Client: How does the starting antibody Fv sit on its target, phospholipase A2 from Anatidae?
Target: MNSLLVLALLPADFPPGSSLAGGNLWDLQKMLTKVTGRNAILYYSFYGCYCGLGGRGRPKDATDRCCQLHDTCYDGLLRHGCDAKKQRYRYSWHGGSPTCHRDSWCAQLSCECDRSLGLCLRSSRRSYSKRYRLYPRYRCR
Starting design: VH: EVQLVESGGGLVQPGGSLRLSCAASGYTFDDYMIHWVRQAPGKGLEWIGGILPDLGLTIFSPKFKGRFTISADTSKNTAYLQMNSLRAEDTAVYYCARLEDYGYLAYWGQGTLVTVSS VL: DIQMTQSPSSLSASVGDRVTITCRASSSVDDLWLHWYQQKPGKAPKLLIYSTDNLQSGVPSRFSGSRSGTDFTLTISSLQPEDFATYYCQQNDGSGLRATFGQGTKVEIK

Predicted structure:
Amino acid sequence: MNSLLVLALLPADFPPGSSLAGGNLWDLQKMLTKVTGRNAILYYSFYGCYCGLGGRGRPKDATDRCCQLHDTCYDGLLRHGCDAKKQRYRYSWHGGSPTCHRDSWCAQLSCECDRSLGLCLRSSRRSYSKRYRLYPRYRCR
Amino acid sequence: EVQLVESGGGLVQPGGSLRLSCAASGYTFDDYMIHWVRQAPGKGLEWIGGILPDLGLTIFSPKFKGRFTISADTSKNTAYLQMNSLRAEDTAVYYCARLEDYGYLAYWGQGTLVTVSS
Amino acid sequence: DIQMTQSPSSLSASVGDRVTITCRASSSVDDLWLHWYQQKPGKAPKLLIYSTDNLQSGVPSRFSGSRSGTDFTLTISSLQPEDFATYYCQQNDGSGLRATFGQGTKVEIK
Repeated sequence: MNSLLVLALLPADFPPGSSLAGGNLWDLQKMLTKVTGRNAILYYSFYGCYCGLGGRGRPKDATDRCCQLHDTCYDGLLRHGCDAKKQRYRYSWHGGSPTCHRDSWCAQLSCECDRSLGLCLRSSRRSYSKRYRLYPRYRCR
Repeated sequence: EVQLVESGGGLVQPGGSLRLSCAASGYTFDDYMIHWVRQAPGKGLEWIGGILPDLGLTIFSPKFKGRFTISADTSKNTAYLQMNSLRAEDTAVYYCARLEDYGYLAYWGQGTLVTVSS
Repeated sequence: DIQMTQSPSSLSASVGDRVTITCRASSSVDDLWLHWYQQKPGKAPKLLIYSTDNLQSGVPSRFSGSRSGTDFTLTISSLQPEDFATYYCQQNDGSGLRATFGQGTKVEIK
């Protein structure tokens, strides 16, 4: 549990141009917030067994399965030499969804992993449950 | 049916304090932020701040930080706006509203009038 | 901080008129975060349009929203007697949590 991390990431006054150490996780959070319409840090950073840091066990619901698939997407990229958690990318916003720009192999595929997550989370909105929003990871088996 | 009902408004002297309540029903209270918005007589809408009830996390417009605090009691499905050091310019109707996905406010209470008069 | 400027501040119009209200942001604003409200005296605001051009359920189709550059527009295609009210735009920041309202546009009967 990273309650201090959540507090550090929720300043009332985000300055324009602020960034977190570690690069692409900030791009992910911004994209997810736009795609889902919900602040991704508040609603998805600690959700279920797979949304946020690491994961194991049976995913709790459709939202958690989206995050499980995204973890698998990142793991696949890492096995081929692409650290998506640190890779910056560019995308445009068209018709209510992101469109990833052509770029290096790693940038483009990192963007596609994140795009797929955002769309999956949006389509699963109806089954989102607050009981999983701060789910204790020790219950994931 | 989603409903929000404000209460606690009234007449108060400058420098005084007042606590407003926003009672919510018809939805899972912890799933959505509650925002407070005020409107001085003849003036526009002004966002004060909000709370995500189960986390107790608050945000504020920079204008109101320090004098106003927001809290919630999830057992009563109620959010609160505590106003301290009240001034004449704080005279307004105070609304609570539920923050929807994409940041709009579809459900509002009826408002409660606060009058700060010397 | 983002500021919203509505124009005009007020207008007079007749039943049947086409009415256009503009909201300009002081900086770039995403379509997703710009919304329109109607408020009648003594009542809470009522959502009309969310995310620039999506009509809220139960709102008549004579209301529409659009964007050109930094200008967002609310249009009433044929003004009705019940449309005499004050209209506000509202936007959110990139977090989706913080809100800012325009100063309002009062639509009066001529």

Consultant: I mark heavy-chain residues H: and light-chain residues L:, numbered sequentially along each chain; target residues have no prefix. Acidic H:D30, H:D54, H:D101 and L:D30 pair with the target's K130, R133, R38/R125 and K34, respectively. H:Y102 and L:W33 lie against the stretch from T33 to G37, where a helix runs into a loop. All structures and binding effects here are computed, not measured.

Client: In the first round, how does L:L97K compare with the baseline?

Consultant: It is predicted to bind far worse. The CDR-L3 leucine rests against N39 and L42, whereas the lysine variant has no reliable pose. A charge probably suits this partly greasy spot poorly.

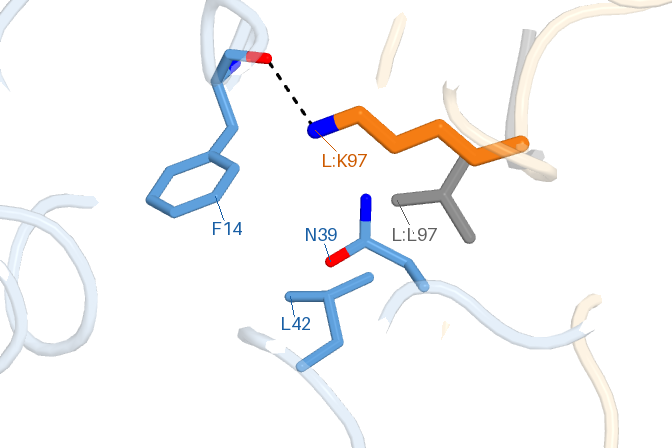
L:L97K beside target F14, N39 and L42, with the old side chain gray, the new orange and the target blue. Throughout, dashed lines are the polar contacts of just the one model drawn; the text follows the consensus of the predictions, so the two can differ.

Client: Do H:D31Y and H:Y102N together make a weaker binder?

Consultant: Yes, much weaker in the prediction. H:D31 in CDR-H1 touches K130 and makes a backbone hydrogen bond with R38. H:Y102 in CDR-H3 covers T36 and G37 and hydrogen-bonds to the backbones of V35 and G37. With both replaced, no convincing complex emerges, and this round cannot divide the blame.

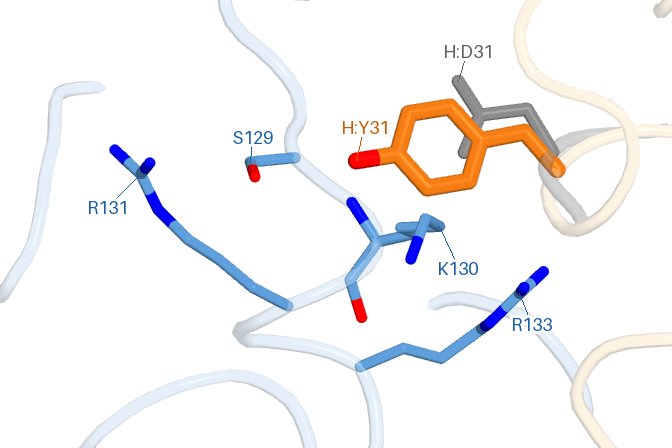
H:D31Y laid onto the baseline pose, near target S129, K130, R131 and R133.

Client: What's the verdict on H:D31E with H:Y102S?

Consultant: Unfavorable: weaker predicted binding. The pose shifts, and the glutamate forms a salt bridge with K130 but lacks the bond to R38. The serine only grazes T33. Losing the ring may outweigh the new charge pair, though neither replacement is isolated.

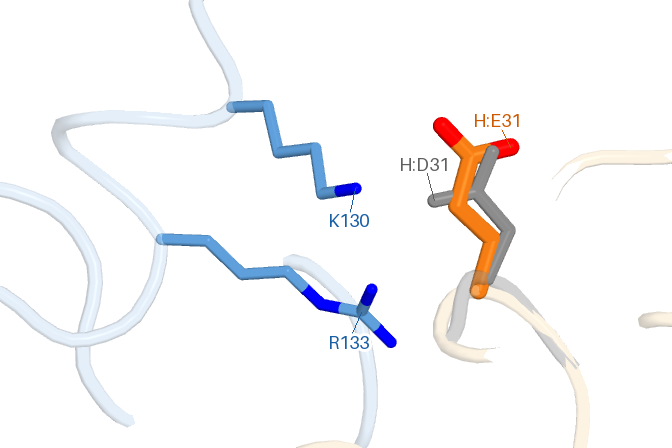
H:D31E near target K130 and R133, with the old binder laid onto the new pose.

Client: Could H:Y32L cost some grip?

Consultant: No, the modelled grip stays about the same, so the baseline stands. This CDR-H1 tyrosine hydrogen-bonds to R125, while leucine merely brushes R38, Y43 and R125. That bond seems to contribute little.

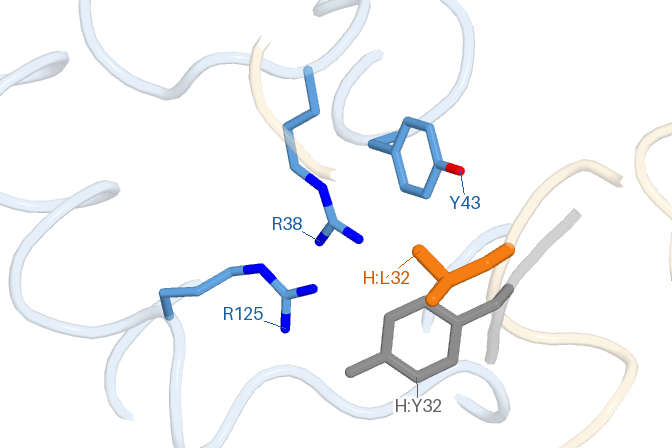
H:Y32L beside target R38, Y43 and R125.

Client: Is H:Y102N alone harmful or helpful?

Consultant: Harmful, by the prediction. Asparagine gives up the contacts from V35 to G37 and scarcely reaches T33, although H:D101 now touches G37. A small polar group apparently cannot stand in for the ring. The drop is milder than with H:D31Y included, suggesting that replacement does additional harm.

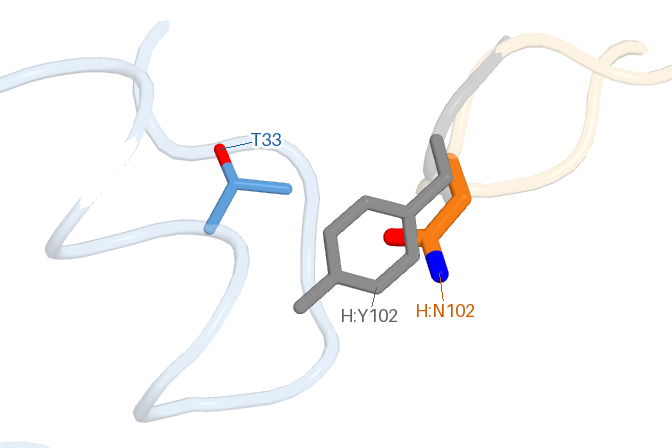
H:Y102N near target T33, with the old binder laid onto the new pose.

Client: After L:R98L, how well does it bind?

Consultant: About as well as before, the model suggests. This CDR-L3 arginine only skims A12, and leucine finds no lasting partner. Added contacts of H:L52 with L42 and L:D30 with K34 bring no clear benefit. The position looks peripheral, and the arginine stays.

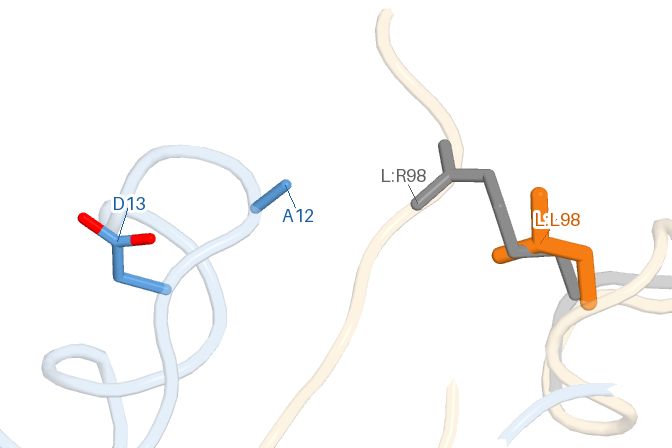
L:R98L near target A12 and D13.

Client: How does H:Y32D compare with the baseline?

Consultant: It is predicted to bind better and becomes the baseline. The hydrogen bond to R125 turns into a salt bridge. Since leucine here changes little, the gain plausibly comes from the negative charge rather than from shedding the ring.

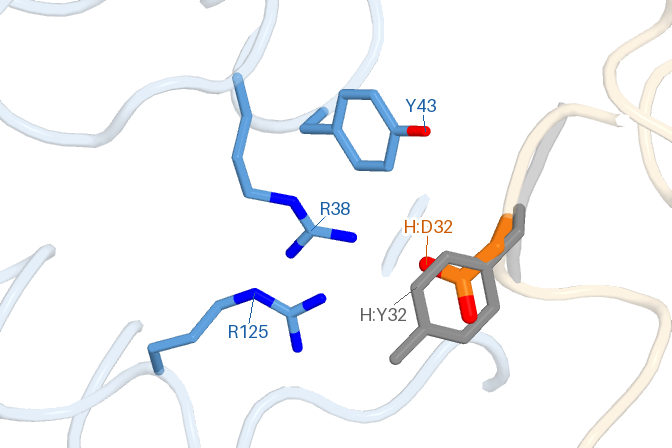
H:Y32D beside target R38, Y43 and R125.

Client: Do H:D101E and H:G103S weaken binding?

Consultant: Yes, the computed loss is large. In CDR-H3, H:D101 bridges to R38 and R125, while H:G103 lightly touches G37. The variant has no dependable pose despite keeping the charge. Glutamate's extra length could misplace the acid, or serine could distort the loop; the pair leaves this open.

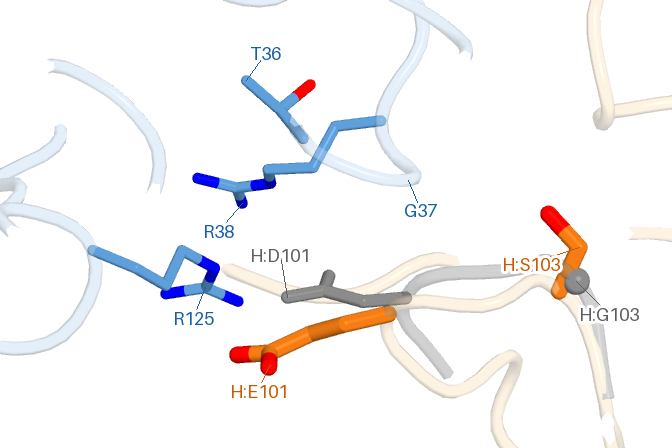
H:D101E and H:G103S laid onto the baseline pose, near target T36, G37, R38 and R125.

Client: What's the verdict on H:M33F with H:Y102F?

Consultant: Favorable: stronger predicted binding, and both enter the baseline. In CDR-H1, methionine hardly reaches Y43, whereas H:F33 settles against L42. H:F102 loses the hydrogen bond to V35 but keeps the packing on T36 and G37 and the backbone bond to G37, so the hydroxyl looks dispensable.

Elsewhere, H:D31 gains a backbone hydrogen bond with Y43, H:I59 meets L9 and L:S28 meets P16, while L:L97 leaves L42. Better nonpolar packing may explain the gain, but neither replacement can take sole credit.

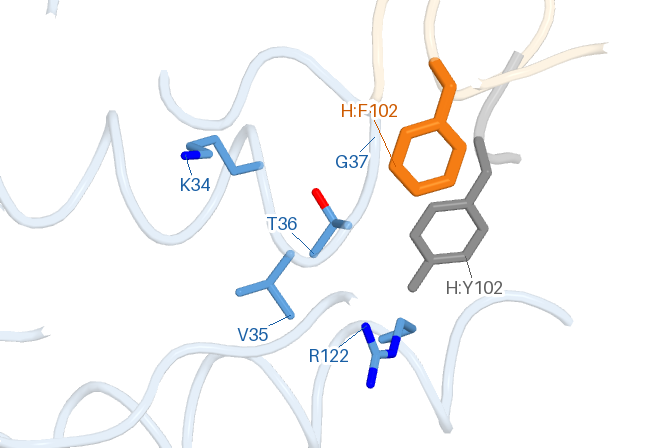
H:Y102F beside target K34, V35, T36, G37 and R122.

Client: Could L:L97Q cost some grip?

Consultant: Yes, the predicted grip loosens. Glutamine keeps leucine's contact with N39 and adds a hydrogen bond to it. However, H:L52 loses its packing on L42, H:I59 on L9 and H:D101 on R38. Taken with the lysine result, this suggests a preference for a nonpolar side chain.

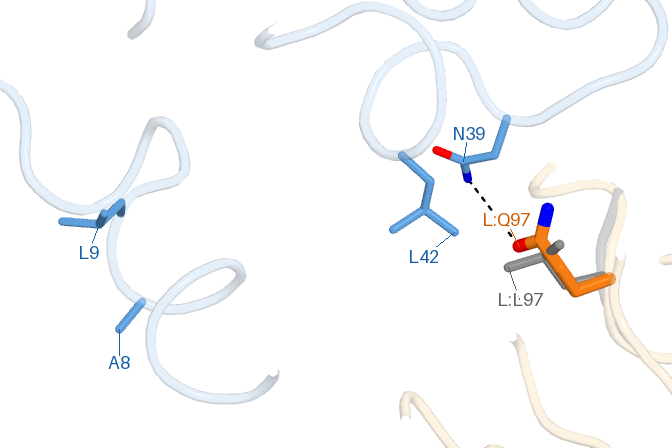
L:L97Q near target A8, L9, N39 and L42.

Client: Is H:D30V harmful or helpful?

Consultant: Very harmful, as modelled. Valine in this CDR-H1 position still touches K130 but cannot form the salt bridge. The pose shifts: H:D54 meets K130, L:S95 meets F14 and L:R98 meets D13, while contacts with L9, P16 and L42 are lost. The charge pair probably helps hold the binder's orientation.

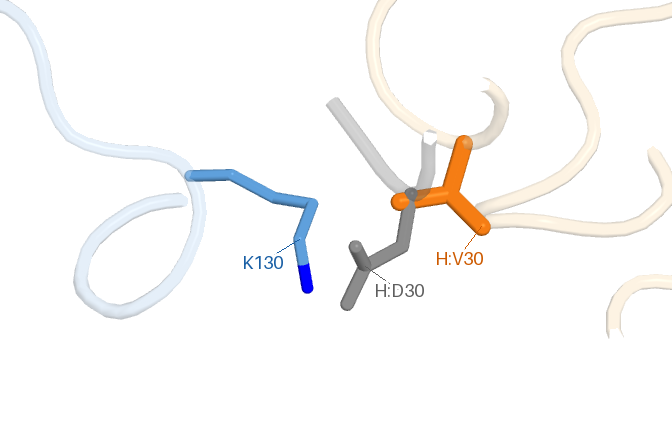
H:D30V beside target K130.

Client: After H:D101F, how well does it bind?

Consultant: Far less well, the prediction says. The aspartate lies against R38 and R125 and pairs with their charges; with phenylalanine, no trustworthy pose is found. A bulky neutral ring likely fits poorly where a short acid meets these arginines.

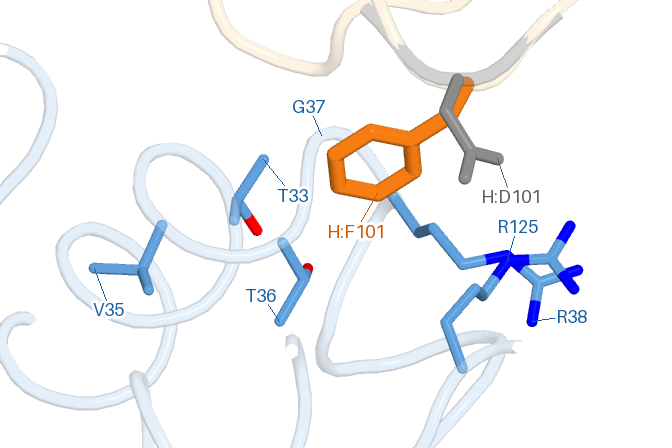
H:D101F laid onto the baseline pose, near target T33, V35, T36, G37, R38 and R125.

Client: How does H:F102Q compare with the baseline?

Consultant: It is expected to bind far worse. Phenylalanine covers T36 and G37, and glutamine leaves the placement of the binder uncertain. Glutamine could in principle make the same backbone bond to G37, so the flat ring is probably what seats the loop, consistent with the asparagine and serine variants.

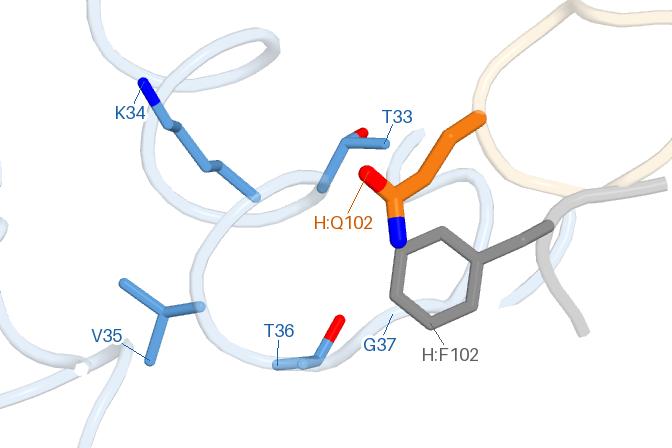
H:F102Q near target T33, K34, V35, T36 and G37.

Client: Does L:L32V make a weaker binder?

Consultant: No, a stronger one in the prediction, and it joins the baseline. In CDR-L1, leucine and valine both contact K34 and W93, so the local contacts do not explain the gain. H:F102 now also rests on V35, perhaps because the smaller side chain lets the binder settle closer.

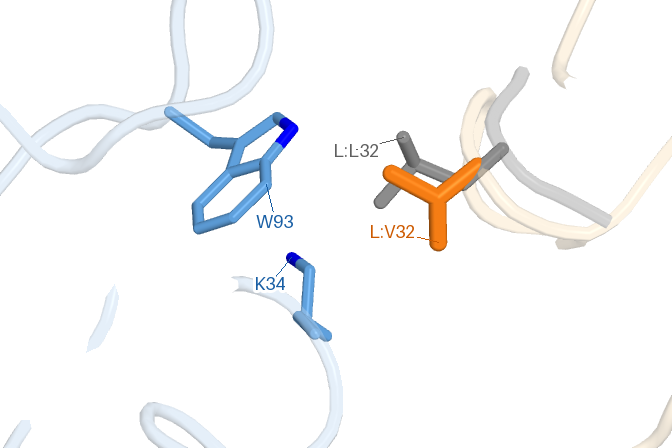
L:L32V beside target K34 and W93.

Client: Which design comes out best overall?

Consultant: The one carrying H:Y32D, H:M33F, H:Y102F and L:L32V. It is predicted to bind far better than the start, with a confidently modelled interface.
Final design: VH: EVQLVESGGGLVQPGGSLRLSCAASGYTFDDDFIHWVRQAPGKGLEWIGGILPDLGLTIFSPKFKGRFTISADTSKNTAYLQMNSLRAEDTAVYYCARLEDFGYLAYWGQGTLVTVSS VL: DIQMTQSPSSLSASVGDRVTITCRASSSVDDVWLHWYQQKPGKAPKLLIYSTDNLQSGVPSRFSGSRSGTDFTLTISSLQPEDFATYYCQQNDGSGLRATFGQGTKVEIK

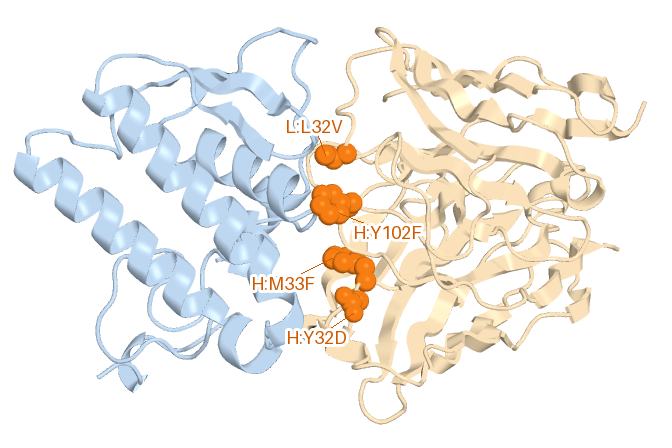
The final complex, with the target pale blue, the binder pale orange and side chains that differ from the start as orange spheres.

Client: What does this target want from a binder?

Consultant: The predictions favor acids facing its basic residues, above all H:D30 at K130 and H:D101 at R38 and R125. H:D54 at R133 and L:D30 at K34 fit that pattern but are untested. Aspartate is also favored at H:32, although its bridge to R125 is not among the final design's main contacts.

Beside those charges, they favor nonpolar packing: an aromatic ring at H:102 over V35 to G37, leucine at L:97 against N39, and valine at L:32 against K34 and W93. H:F33 on L42 belongs here too, though it is only tried together with H:F102.

They argue against nonpolar replacements at H:30 or H:101, and against trading the ring at H:102 or the leucine at L:97 for polar side chains, even when a new hydrogen bond is on offer.